# Shaping a helical minibinder against KLLA0F16731p

The starting design is a 65-residue minibinder that lays two helices against KLLA0F16731p, a protein from Kluyveromyces. Nothing here was measured: every structure and outcome comes from a computer prediction.

Target sequence, possibly one domain of the protein: MTTSTADKMLKTLFVSLLDKNDRPLLVHAMDTESSQLEIKYNVLSNLALDYFGETTKGNMDAPPFYLFEMHEIVVYGEYLGQKGLKIVIGFNMREDDAIVPFFQKVKLYYLKSVINPFNDDWINQIRHKLDTLQLD

Starting binder: SSSSEEEAQEEMEELIKRVVAETLDEVLEQLRRQQGDSPERRELEARLRRRMERFKERMFREVRQ

The predicted pose of the binder on its target:
């Protein structure tokens, strides 16, 4: 057995929030400032929009849904139940159970940010909280 | 300096084109490995291609603004 599977830790690669009009509200790349990776994660987030209705037939029908994967990136999605908002998160490996707490954190960041009626910049507040997510 | 900004814009547009094409090819390759040939898979492939054309158009508009 190689050490890659036993030593590999689940990591969040990107977090995206998308509205129902195909517009990304936020595509946040974790751990990098590479323009190439940010474009790639934006592309993957947009492609995920076509998978939300197509891949619910997997062995796990409960959200978050496995959507697709490619070259060491596994993409999951979940509808946030207000106005068609979608959460898309890319991970470095497939872990259908271990990814659930990350979705819960992102949902919580969103809800806390939009409940504040004086918050005109809620997307930037979510981005800031995401910057600290991996420091834990 | 105006010519330098035009060069930077063109470089960003070419980067977007390259990353979109490479990423879409990788996704389609994985989709074909996971699913046999079917009308449903081919329809999904067509939707993904159309979405990427719209995405590129949006990104080019943003770069040019």
């Amino acid at each position: 057995m190689t050490t890659s599977t036993a030593d590999k830790m689940l990591k969040t690669l990107f977090v995206s929030l998308l509205d129902k009009n195909d517009r990304p509200l936020l595509v946040h790349a974790m751990d990098t400032e590479s323009s190439q990776l940010e474009i790639k994660y934006n592309v993957l987030s947009n492609l995920a929009l076509d998978y939300f209705g197509e891949t619910t037939k997997g062995n796990m029908d409960a959200p978050p849904f496995y959507l697709f994967e490619m070259h060491e990136i596994v993409v999951y999605g979940e509808y946030l139940g207000q106005k068609g908002l979608k959460i898309v998160i890319g991970f470095n490996m497939r872990e259908d159970d271990a990814i659930v707490p990350f979705f819960q954190k992102v949902k919580l960041y969103y809800l806390k940010s939009v409940i504040n009626p004086f918050n005109d910049d809620w997307i930037n507040q979510i981005r800031h909280k995401l910057d600290t997510l991996q420091l834990d | 300096s105006s010519s330098s900004e035009e060069e930077a814009q063109e470089e960003m547009e070419e980067l977007i084109k390259r990353v979109v094409a490479e990423t879409l090819d990788e996704v389609l390759e994985q989709l074909r490995r996971q699913q046999g040939d079917s009308p449903e898979r081919r329809e999904l492939e067509a939707r993904l291609r159309r979405r990427m054309e719209r995405f590129k158009e949006r990104m080019f508009r943003e770069v040019r603004q």

On the binder's first helix, Leu15, Val19, Thr23 and Val27 follow a helical stretch of the target from Gln36 to Leu47. Toward the end of that binder helix, Glu26 to Gln34 reach the target's strand residues Tyr66, Phe68, Glu69 and Met70. The second helix brings Leu44, Arg47, Leu48, Arg51, Met52 and Phe55 against a surface running from target Asn42 to Glu54.

Each trial makes one or more replacements in the parent sequence, meaning the best design so far, and is judged against it.

## 1. What does L48F+F55Q do?

The pair is predicted to impair binding severely. Binder Phe48 meets the same target residues as the leucine did: Leu47, Asp50 and Tyr51. Binder Gln55 hydrogen-bonds to target Asn42 and Asn46 but gives up the phenylalanine's contact with Val43, and binder Leu44 loses target Tyr51. The new polar contacts may not repay the lost packing, though either replacement could be responsible.

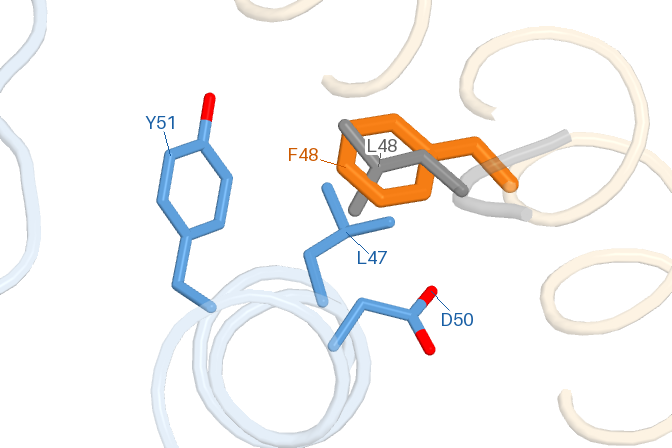
L48F beside target Leu47, Asp50 and Tyr51, with the old side chain gray, the new one orange and target residues blue. Each close-up shows one of several predicted models, with close polar atoms joined by dashes; the text goes by what most predictions agree on, which may be fewer bonds.

## 2. How does R47L+L48F fare?

This combination is predicted to be very damaging. Binder Leu47 cannot form the arginine's salt bridge to target Glu54, and Phe48 again adds bulk near target Tyr51. No reliable placement of the binder emerges, so the new contacts are unknown.

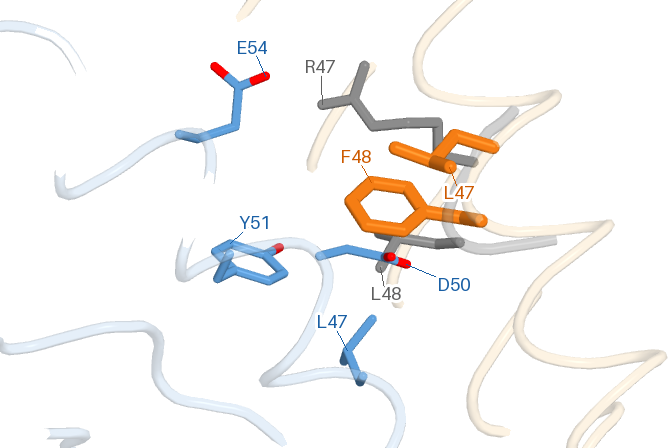
R47L+L48F with target Leu47, Asp50, Tyr51 and Glu54.

## 3. Does Q9K matter?

Q9K is predicted to improve binding and joins the parent sequence. Neither glutamine nor lysine at this spot, early in the binder's first helix, holds a lasting contact with the target, so the interface offers no explanation.

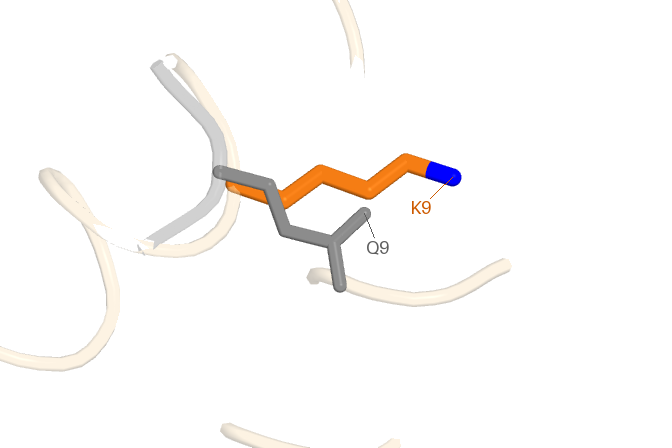
Q9K, with no target residue near enough to draw.

## 4. What happens with V20F?

Predicted binding falls sharply, and the complex becomes uncertain. Binder Val20 only grazes target Val43, yet a light contact need not mean spare room. A rigid aromatic ring may simply be too large here.

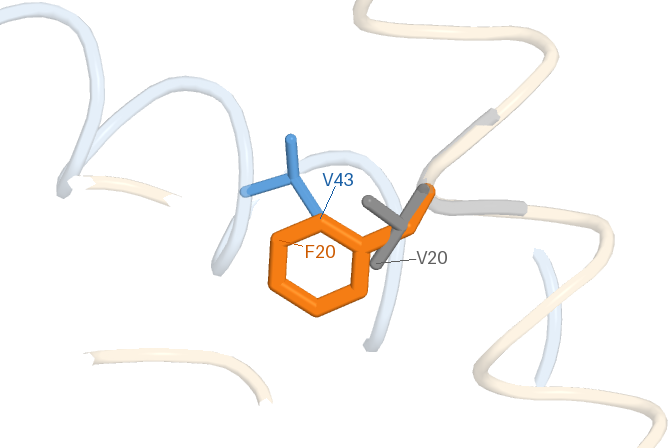
V20F near target Val43, with the variant overlaid on the earlier design's pose.

## 5. What comes of R51Q+R58Y?

Together they are predicted to impair binding greatly. In the parent sequence, Arg51 forms a salt bridge with target Asp50, rests against Leu49 and hydrogen-bonds to the backbone of Asn46, while binder Arg58 also hydrogen-bonds to that asparagine. Both positive charges vanish, and the variant has no dependable pose in which to separate their effects.

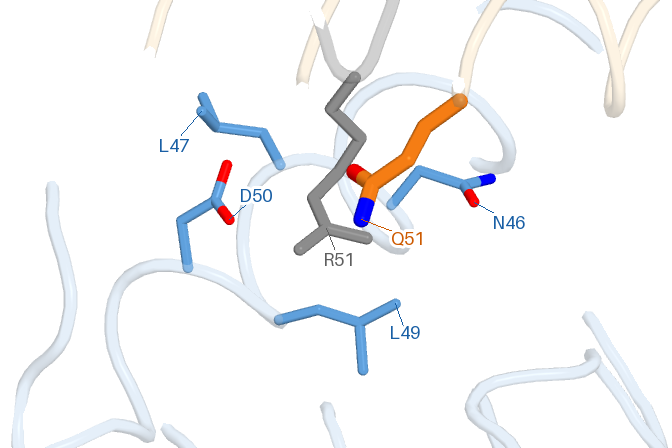
R51Q with target Asn46, Leu47, Leu49 and Asp50.

## 6. What is the effect of L24T+R47K?

The result is predicted to be highly damaging, with no clear binding arrangement. Binder Leu24 only brushes target Leu47, while binder Arg47 pairs with target Asp50 and Glu54. Lysine keeps that charge, whereas threonine is smaller, more polar and less suited to a helix than leucine. This trial alone cannot tell which matters.

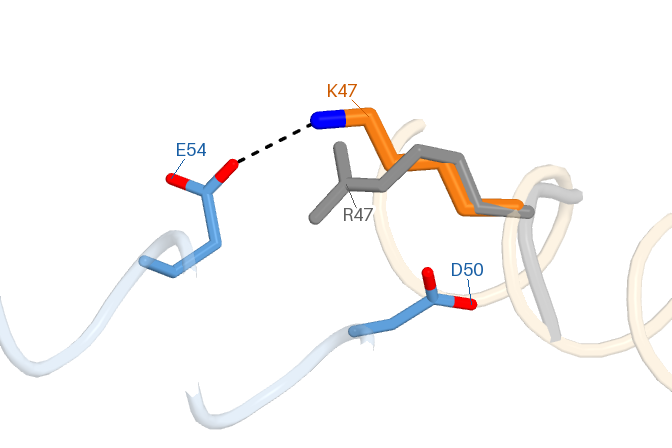
R47K beside target Asp50 and Glu54.

## 7. Where does Q30N+M59Q lead?

These replacements are predicted to be advantageous, and both enter the parent sequence. Binder Gln30 merely rested against target Glu69. The shorter Asn30 keeps that contact, hydrogen-bonds to the Glu69 backbone and also reaches target Met70. Binder position 59 has no stable target contact before or after. The new hydrogen bond is a plausible cause, but M59Q may contribute too.

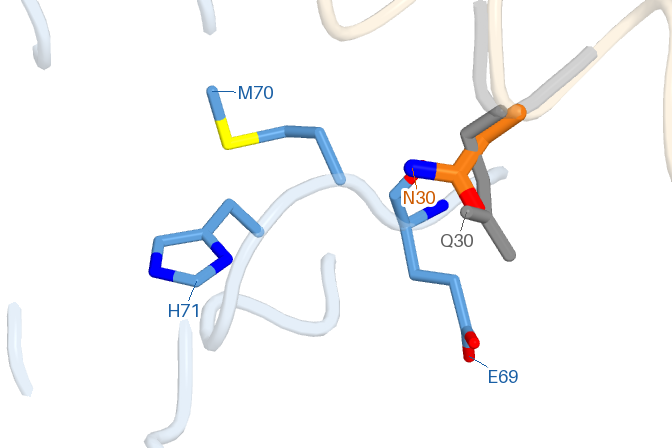
Q30N with target Glu69, Met70 and His71.

## 8. How does L24F compare?

L24F is predicted to weaken binding substantially. The ring presses on target Leu47, which the leucine hardly reached, while binder Val20 and Thr23 gain contacts with target Val43 and Lys40. These additions do not explain the loss. Perhaps the extra bulk disturbs how the binder's own helices fit together.

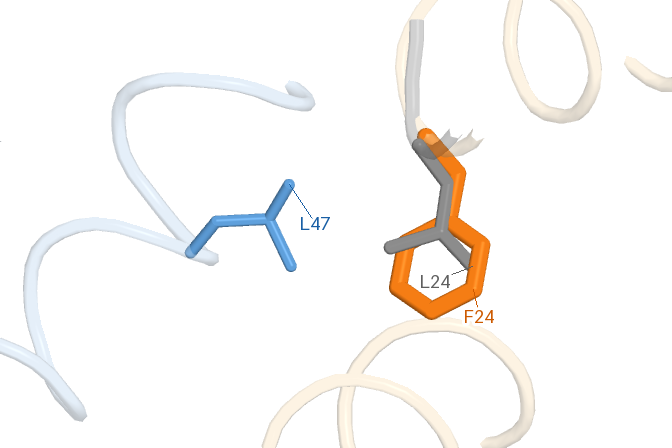
L24F next to target Leu47.

## 9. What does R47K do alone?

It is predicted to be tolerated, with little change, and the parent sequence keeps arginine. The salt bridge to target Glu54 gives way to glancing contacts with Asp50 and Glu54, so a nearby positive charge may suffice. This points toward L24T as the problem in trial 6, although the parent sequence has changed since then.

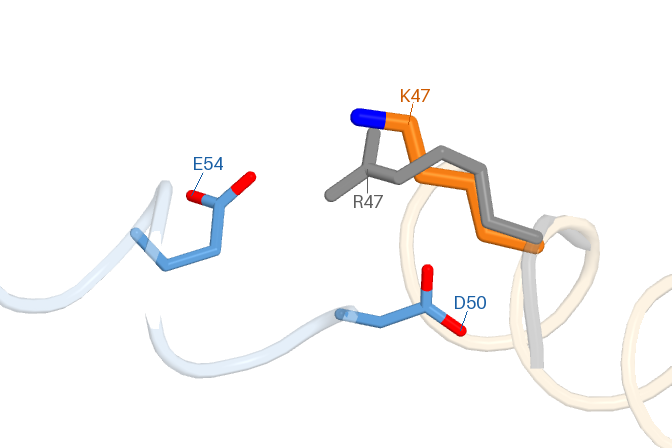
R47K with target Asp50 and Glu54.

## 10. What follows from Q34H+R47F?

A large loss of binding is predicted. Binder His34 does not maintain the glutamine's hydrogen bond to target Tyr66. Binder Phe47 loses the salt bridge to target Glu54 and only skims Asp50. An uncharged ring seems a poor partner for these acids, but the two losses cannot be weighed separately.

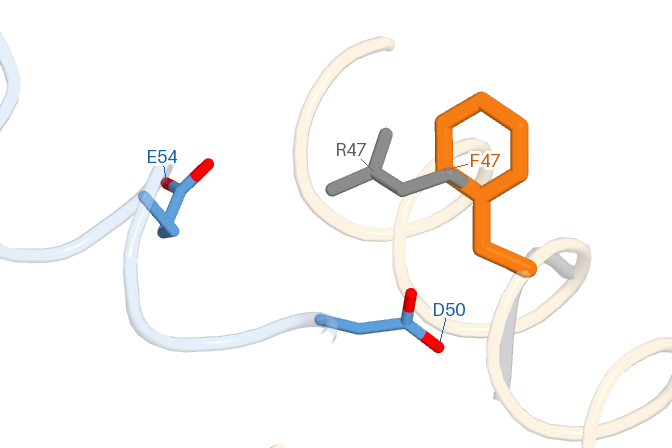
R47F near target Asp50 and Glu54.

## 11. How does V27P+R58K turn out?

The pair is predicted to be severely damaging and leaves the binder's position unresolved. Binder Val27 normally nestles among target Leu47, Phe68 and Met70. Proline lacks the backbone NH that a helix needs, making it the likelier cause, though R58K also alters the side chain that hydrogen-bonds to target Asn46.

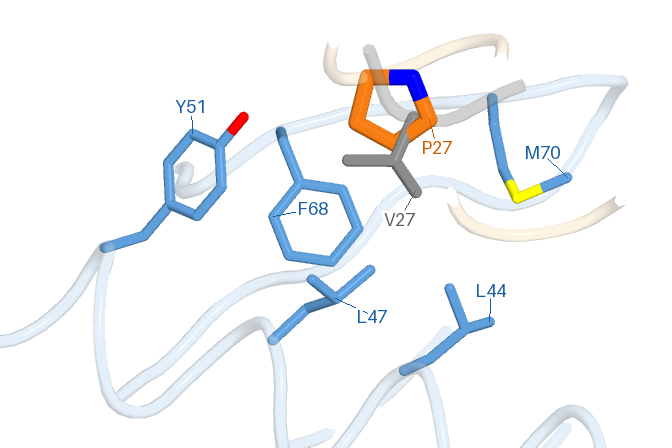
V27P among target Leu44, Leu47, Tyr51, Phe68 and Met70.

## 12. What does R47Y+F55M bring?

This variant is predicted to impair binding markedly, and no trustworthy complex forms. Binder Tyr47 removes the charge facing target Glu54, while flexible Met55 replaces the flat ring that covered target Asn42, Val43 and Asn46. Either could account for the result.

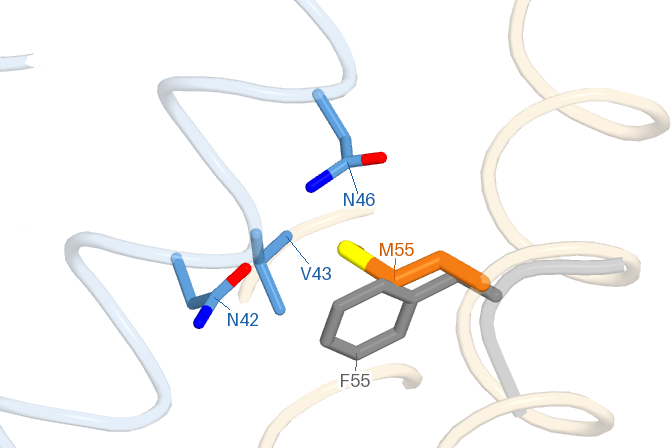
F55M with target Asn42, Val43 and Asn46, the variant superimposed on the earlier design's pose.

## 13. What changes with F55L?

F55L is predicted to impair binding, though less drastically than the other losses so far. Binder Leu55 keeps target Val43 and Asn46 but no longer reaches Asn42, while binder Val20 settles against target Val43. Leucine seems to supply the hydrophobic character without the ring's full coverage.

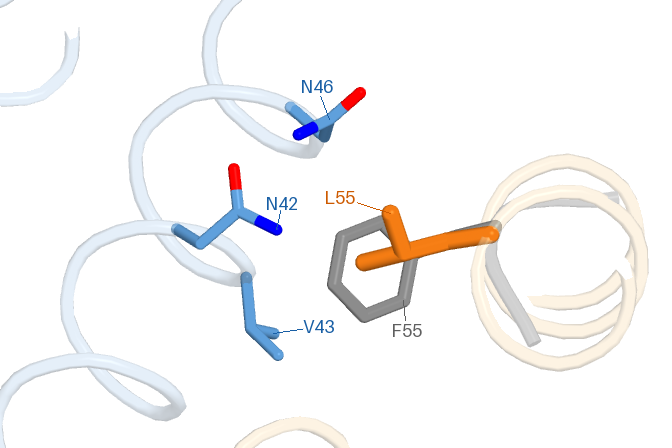
F55L beside target Asn42, Val43 and Asn46.

## 14. Does E29A+N30S make a difference?

Predicted binding stays about level, and the parent sequence is unchanged. Binder position 29 has no persistent target contact with either residue. Binder Ser30 packs less against target Glu69 but retains the hydrogen bond to its backbone and the contact with Met70, suggesting that either short polar side chain can serve.

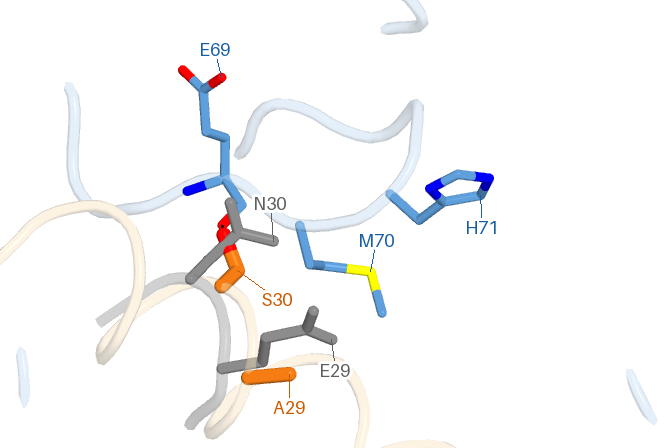
E29A+N30S with target Glu69, Met70 and His71.

## 15. How does R51K perform?

R51K is predicted to be strongly damaging. Binder Lys51 preserves the salt bridge to target Asp50 and the packing against Asn46 and Leu49, but loses the hydrogen bond to the Asn46 backbone. Binder Leu44 also parts from target Asp50. Charge alone appears insufficient: arginine's broad guanidinium group can engage an acid and a backbone carbonyl at once.

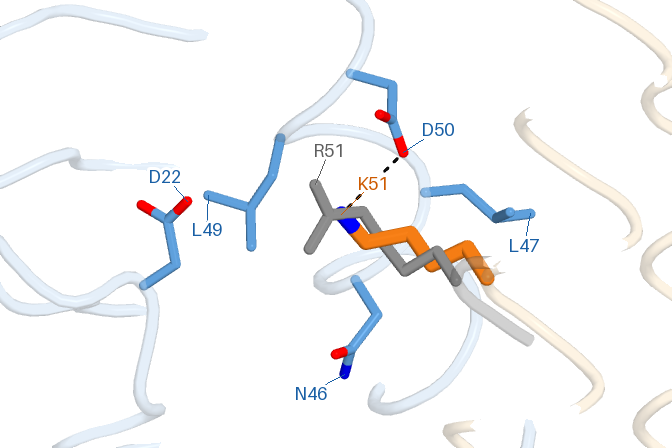
R51K with target Asp22, Asn46, Leu47, Leu49 and Asp50.

## 16. What is the outcome of F55S?

Binding is predicted to drop steeply. Binder Ser55 keeps only target Asn46, losing Asn42 and Val43. Binder Ile16, Val20 and Arg58 pick up target Ile39, Val43 and Pro24 respectively, apparently without compensating. The series from phenylalanine to leucine to serine suggests that this site rewards a large hydrophobic surface.

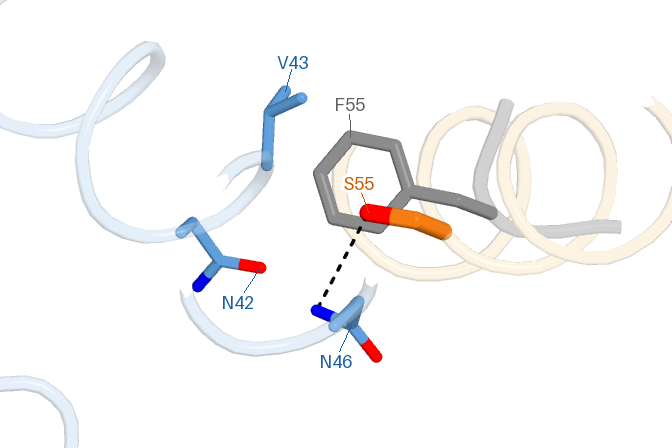
F55S near target Asn42, Val43 and Asn46.

## 17. What happens under R18A+L48I?

The two are predicted to impair binding heavily. Binder Ala18 drops a faint contact with target Gln36, and binder Ile48 keeps target Asp50 but loses Leu47 and Tyr51. The first helix gains contacts around target Ile39 and Val43, while binder Val19, Thr23 and Val27 lose target Gln36, Leu44 and Phe68 respectively. Isoleucine's branch near the backbone may unsettle the fit, although its effect is not isolated.

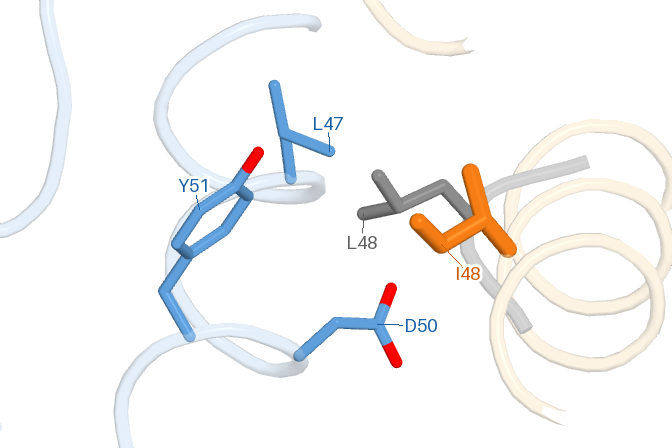
L48I with target Leu47, Asp50 and Tyr51.

## 18. What does V19A+R51E do?

This pair is predicted to be very damaging, with no convincing pose. Alanine trims binder Val19, which lay against target Gln36, Ile39 and Lys40, and binder Glu51 brings a negative charge to the position facing target Asp50. Repulsion and lost packing are both plausible causes.

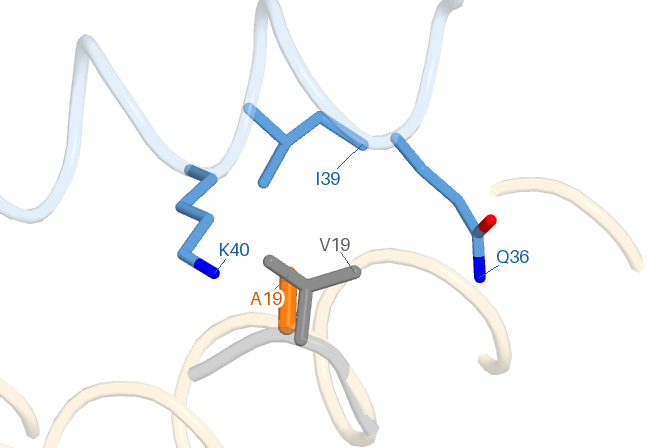
V19A with target Gln36, Ile39 and Lys40, the variant placed on the earlier design's pose.

## What this target wants from a binder

The best design carries Q9K+Q30N+M59Q. It is predicted to bind far better than the start, with a confidently modelled interface.

Final binder: SSSSEEEAKEEMEELIKRVVAETLDEVLENLRRQQGDSPERRELEARLRRRMERFKERQFREVRQ

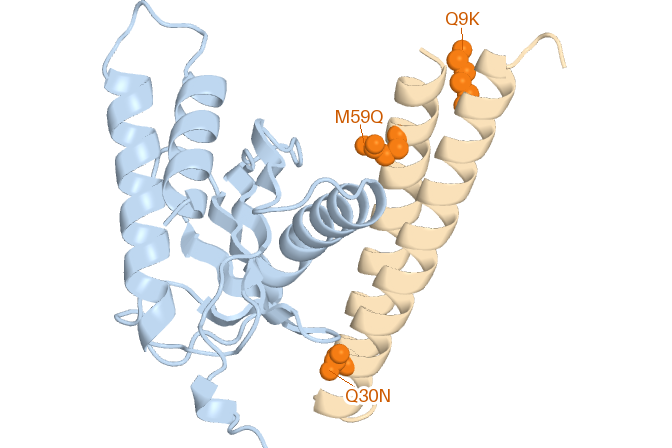
The final complex, with the target pale blue, the binder pale orange and side chains that differ from the start as orange spheres.

The predictions favor keeping binder Leu15, Val19, Thr23, Val27, Leu48 and Met52 packed along the target's helical surface, though none of these was tested alone. The clearest preferences are arginine at binder position 51, engaging target Asp50 and the Asn46 backbone, and phenylalanine at 55, covering target Asn42, Val43 and Asn46.

Around that core, the models favor a short polar residue at binder position 30 for the target's Glu69 backbone, and arginine or lysine at 47 near target Glu54. The final design also retains binder Glu26, Gln34 and Arg58, paired with target Lys40, Tyr66 and Asn46.

The predictions argue against phenylalanine at binder positions 20 and 24, smaller side chains at 55 and even lysine at 51. Proline within a helix, replacing Leu48 and removing the charge at 47 also look risky, although each was tried only alongside another replacement.